Student: The target is a methionyl/leucyl tRNA synthetase domain-containing protein from Kosmotoga: MFALHVKCPHCFKNLMNSKELIDDHPSIQLNVSHGDYHGTIWMSAVYGSYSYTMTFEIPDGEIAEFFCPHCGHSLIGDVVCPECSTKTVKLELEKGGFVHFCPRKGCKGHLITFDSRNSLIEEAYKHYQYMEPEED

The starting minibinder is: SLKKRKKYLKEIIELLYKKLKKVIKKYAPDDKELKNFLKKLKKLLKKVKKVKTKKEFKELLYEFLNIFYDIYEALRKKFGPKYNPIINAILQFF

Computed backbone of the complex, before any changes:
């Protein structure tokens, strides 16, 4: 599986939490709010996984707000979700580029861009270096 | 194991080939650059069969990732958002 390493696009601090594993990989930790509820989300860093742990529930179809836990800046970006057209959450890839995911509960819209050839190759090569299939 | 890694790489290349061929047929049947990528992917599939060592596998993986980036960039430039389903399918298959 293609595992992401992300940082805040505003303060550039690492967003990975190695103490909270999801899909056997350090999770992406963000602050999240909806209405009067505020809390933390730990999301899978595996691209295309929707596994997460969160400190409160959000009704299906409703939009949450996401913030950097270090600087507090909103992570909403300009790119719209290809599924439902709401503005997406933007995170920066450590090796260059961006990942965008839909903040609407239950929506699976997401996309990724790479700044350069090396950005893609280095991220994918790290995945293959850590991939150890079980012995037959 | 090397055998399992070769199987995964073969399957990823095949998936990319199938998705790219479909995009070419639907949106750009006369695009020589995209058709040349199909040829490159076919050549890679032949090379996968010949891989015997981890060093050879790493070199082939690097070659595939370069071609994958070239395809990603070409699709993004030519089609805009339509590139997303192909890239998502490949990265999620990993």

All structures and binding effects discussed here are predicted rather than measured.

Binder F57, in helix 3, rests against target Y128. Would you expect F57->L to destabilise the complex?

Tutor: No, predicted stability stays about the same. Leucine makes no steady target contact, suggesting that this ring is dispensable. The starting design remains the reference, against which variants are built and compared.

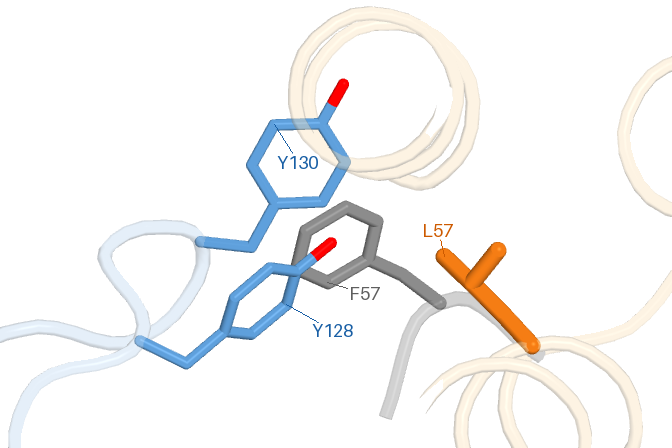
F57->L, with the old side chain gray, the new one orange, and target Y128 and Y130 blue. Dashes in these pictures mark polar contacts in a single prediction; a bond that most other predictions lack is treated as absent in the text.

Student: The binder's terminal F94 touches target F2, A124, H127 and Y128, and shares a backbone hydrogen bond with target M1. What's the verdict on F94->M?

Tutor: Favorable: stronger predicted binding, making this the reference. Methionine keeps only the backbone bond, while binder K58 gains a hydrogen bond to target Y125. Why losing that packing helps is unclear.

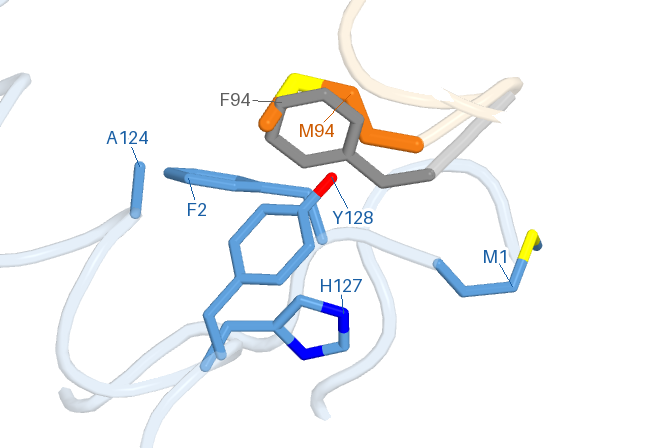
F94->M beside target M1, F2, A124, H127 and Y128.

Student: What's the outcome of S1->R, L2->Y, Q92->L and M94->L together? S1 grazes target D136, L2 has no steady partner, Q92 touches target Y47 and G48 and hydrogen-bonds to H110, and M94 holds target M1.

Tutor: A predicted reduction in binding. R1 gains a salt bridge to target E134, but L92 cannot hydrogen-bond to H110, and L94 trades M1 for target H127. The lost bonds may outweigh the gains.

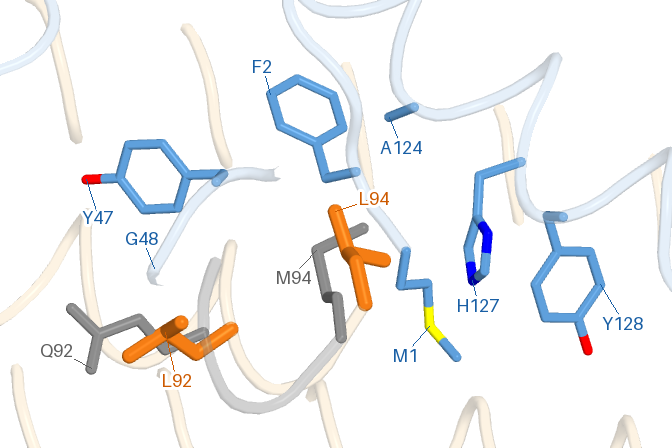
M94->L and Q92->L with target M1, Y47, G48 and H127.

Student: In binder helix 4, P85 has no steady partner, while N88 hydrogen-bonds to target Y47 and the H110 backbone. Would P85->H with N88->H be a gain or a loss?

Tutor: A large predicted loss, with no reliable binding arrangement. Histidine may be too bulky for asparagine's site, though replacing proline could also matter.

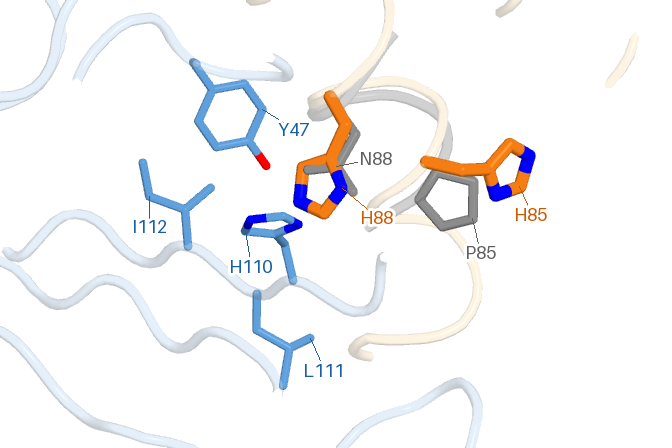
N88->H and P85->H near target Y47, H110, L111 and I112.

Student: Binder L61 lies against target Y125 and Y128, and binder D70 forms a salt bridge with target R117. Does binding go down after L61->Y and D70->Y?

Tutor: Yes, predicted binding goes down. Y61 touches only Y128, Y70 meets R117 without pairing charges, and binder N66 loses a backbone hydrogen bond with R117. Weaker polar anchoring is a plausible cause.

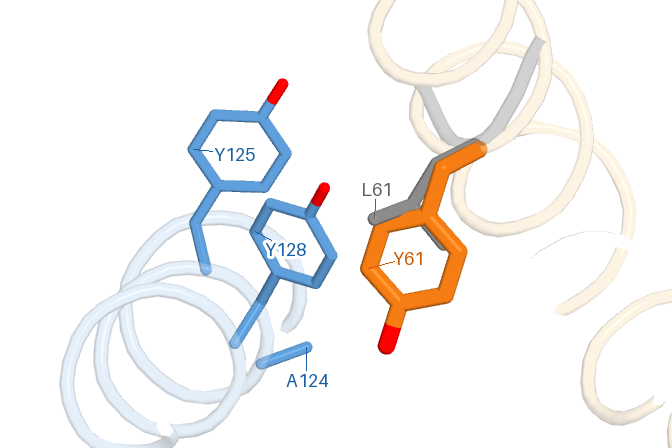
L61->Y beside target A124, Y125 and Y128.

Student: Binder Y69 covers target S116, R117 and L120, next to that salt bridge. Would you expect Y69->I with D70->G to destabilise the complex?

Tutor: Yes, severely, in the prediction, which finds no dependable placement. Removing both ring and charge probably undermines the grip around R117, and glycine may loosen the helix.

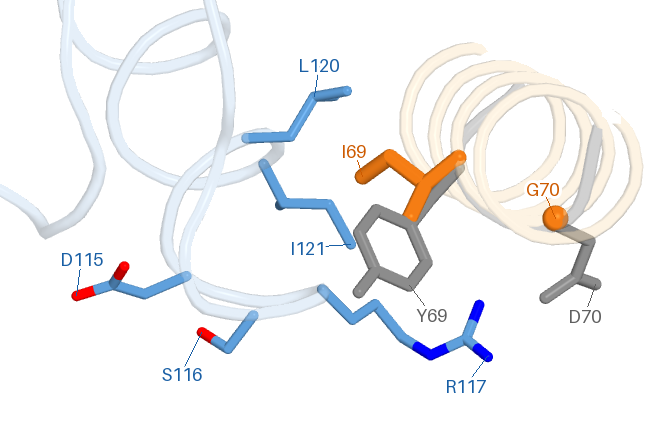
Y69->I and D70->G, overlaid on the reference pose, near target S116, R117 and L120.

Student: What's the verdict on L2->V, L61->S, D70->F and M94->R? Binder L2 lacks a partner, while the others hold the target's tyrosine pair, R117 and M1, respectively.

Tutor: Unfavorable: far weaker predicted binding, with no trustworthy contacts to inspect. Lost hydrophobic packing and charge pairing could both contribute.

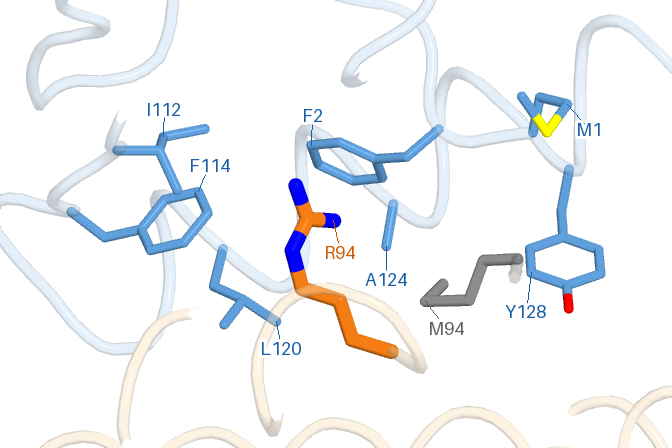
M94->R, overlaid on the reference pose, near target M1, F2, A124 and Y128.

Student: What's the outcome of L61->V alone, shortening the side chain against target Y125 and Y128?

Tutor: A predicted improvement, and the new reference. Valine keeps Y128 but loses Y125 here, while binder R5 and N88 gain packing against target M131 and H110, respectively. A compact hydrophobic group may let the helices settle better.

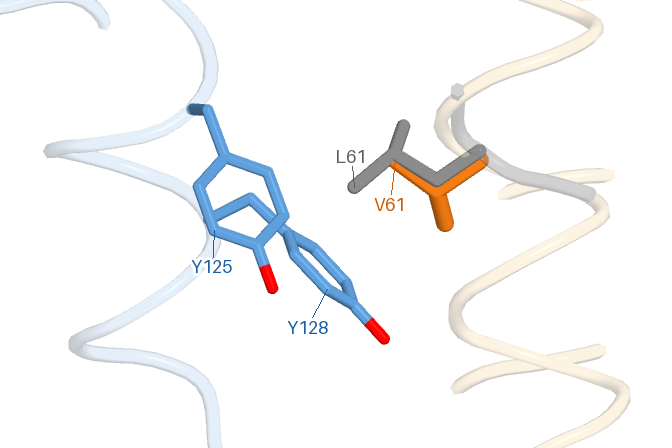
L61->V beside target Y125 and Y128.

Student: Would F57->L, F68->E, Y72->M and N88->G be a gain or a loss? F57 now grazes target Y128 and F68 touches target L120. Y72 hydrogen-bonds to the target's F114 backbone, and N88 to its Y47 and H110.

Tutor: A large predicted loss, leaving the binder's position uncertain. F57->L alone is neutral in the starting design, so suspicion falls on the charge beside hydrophobic L120 and the removed hydrogen-bonding groups.

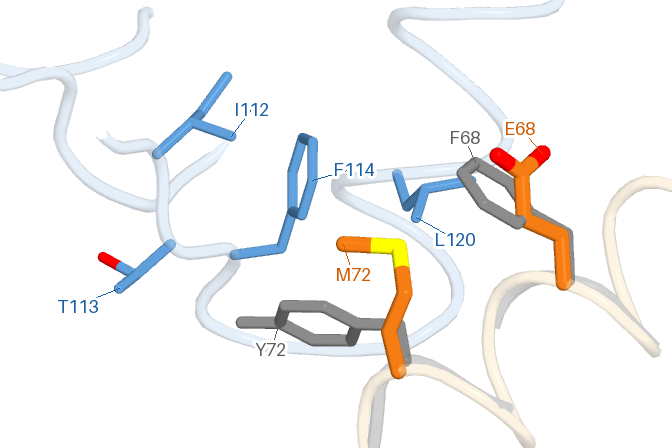
Y72->M and F68->E, overlaid on the reference pose, near target F114 and L120.

Student: Binder R5 hydrogen-bonds to the target backbone at M131 and E132, K58 brushes target Y125, and M94 bonds to target M1 and H127. Does binding go down after R5->I, K58->F and M94->L?

Tutor: Yes, predicted binding falls sharply. I5 only leans on E132, F58 and L94 make glancing contacts, and binder Y8 leaves M131. Loose hydrophobic contact apparently cannot replace what is lost.

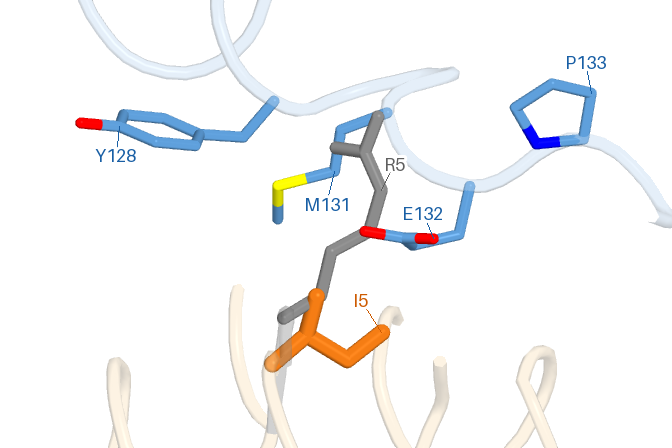
R5->I near target M131, E132 and P133.

Student: Binder N84 sits against target L111. Would you expect N84->Q to destabilise the complex?

Tutor: Yes, destabilisation is predicted. Glutamine keeps L111 and adds a hydrogen bond to the target's I112 backbone, but binder N88 loses its packing against target H110. The extra reach may disturb neighbouring contacts.

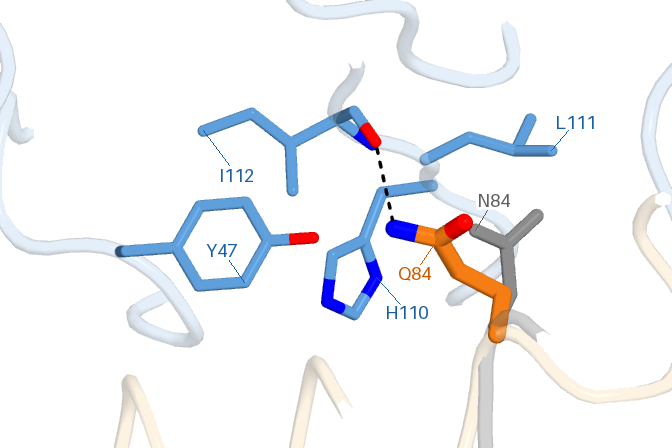
N84->Q beside target H110, L111 and I112.

Student: What's the verdict on D70->W alone, replacing the salt-bridge partner of target R117?

Tutor: Unfavorable: far weaker predicted binding, without a credible docked arrangement. This single substitution suggests that the charge pair matters. Tryptophan's bulk probably adds harm, since the variant containing Y70 suffers less.

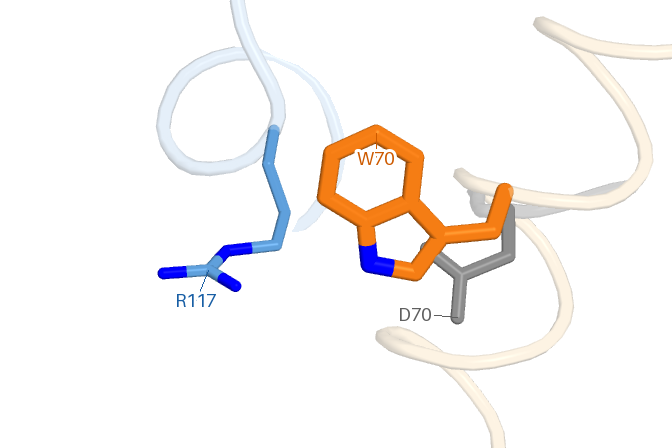
D70->W beside target R117.

Student: Binder K54 touches target P133, and Q92 still engages target Y47, G48 and H110. What's the outcome of K54->S with Q92->E?

Tutor: An improvement in predicted binding, so both enter the reference. S54 has no steady contact, while E92 preserves the packing and the H110 hydrogen bond. Glutamate may accept that bond more strongly, but either substitution could be responsible.

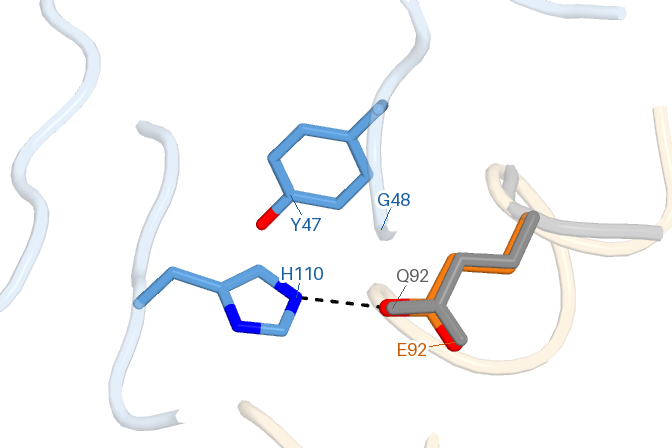
Q92->E beside target Y47, G48 and H110.

Student: Binder N66 hydrogen-bonds to target R117, and binder Y69 covers target S116, R117 and L120. Would N66->D with Y69->E be a gain or a loss?

Tutor: A large predicted loss, and no reliable complex emerges. Acids might seem suited to arginine, but this patch probably needs the aromatic surface, the neutral amide, or both.

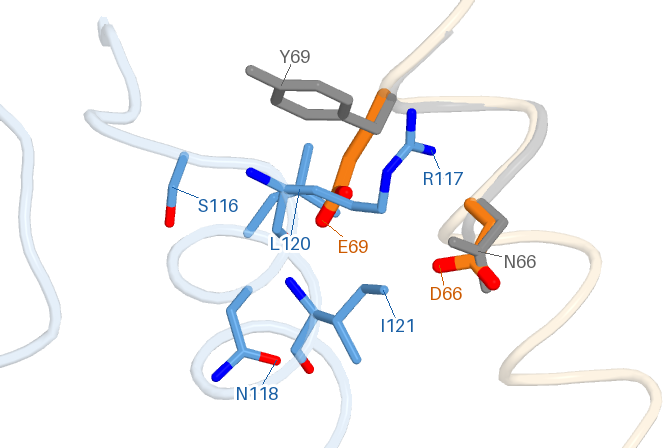
Y69->E and N66->D, overlaid on the reference pose, near target S116, R117 and L120.

Student: Does binding go down after Y27->D, K77->R, P81->F and N84->Q? Of these binder residues, only N84 steadily contacts the target, at L111 and the H110 backbone.

Tutor: No, predicted binding goes up instead, and all four enter the reference. F81 covers target V79, L111 and T113, Q84 bonds to the target's I112 backbone, and binder D27 and R77 remain unengaged. Since N84->Q alone is unfavorable in an earlier reference, the new aromatic packing is a plausible explanation, though no variant isolates it.

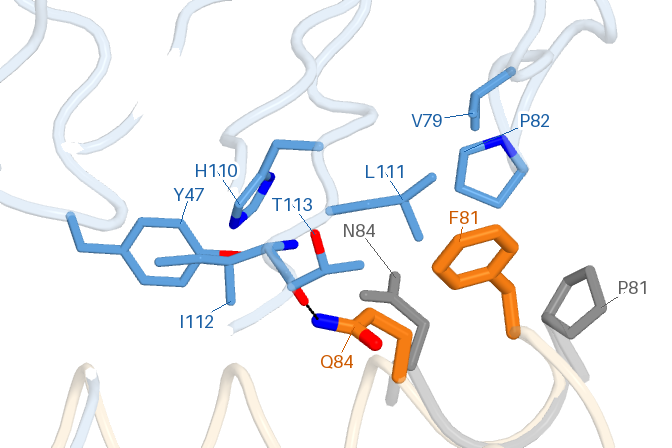
N84->Q and P81->F near target V79, L111, I112 and T113.

Student: Binder R5 now pairs with target E132 and touches P133, while binder I24 and E59 lack steady target contacts. Would you expect R5->H, I24->V and E59->D to destabilise the complex?

Tutor: No, stabilisation is predicted, making this the reference. H5 rests against target M131, and binder S54 gains a hydrogen bond to the target's E134 backbone. The target's tail may fit better, though V24 and D59 could contribute indirectly.

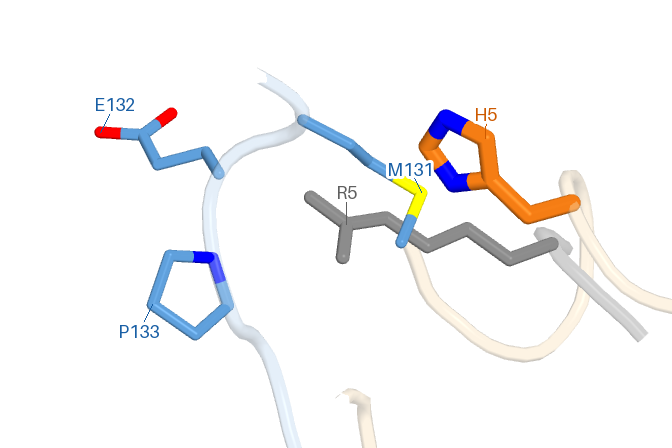
R5->H near target M131, E132 and P133.

Student: Which design is best overall, and what does this target want?

Tutor: That last variant, predicted to bind far better than the start: SLKKHKKYLKEIIELLYKKLKKVVKKDAPDDKELKNFLKKLKKLLKKVKKVKTSKEFKDLVYEFLNIFYDIYEALRRKFGFKYQPIINAILEFM

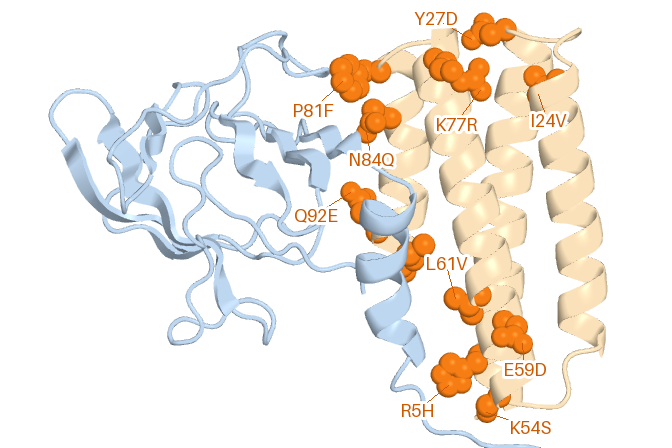
The final complex, with the target pale blue, the binder pale orange, and side chains differing from the start as orange spheres.

The predictions favor binder N66, Y69 and D70 around target R117, supplying an amide, a ring and a negative charge. Binder V61, Y62, L65 and F68 provide hydrophobic surface along the target helix, with a compact residue preferred at 61. Against the target strand, they favor the binder's aromatic Y72 and probably F81, with hydrogen-bonding N88 and E92 beside target Y47 and H110. Methionine is preferred to phenylalanine at the binder's end.

They disfavor tryptophan at binder position 70 and glutamine introduced alone at 84. Combinations that replace binder F68, Y69, D70, Y72 or N88, or put leucine at 92 or 94, also fare poorly, though individual blame there remains uncertain.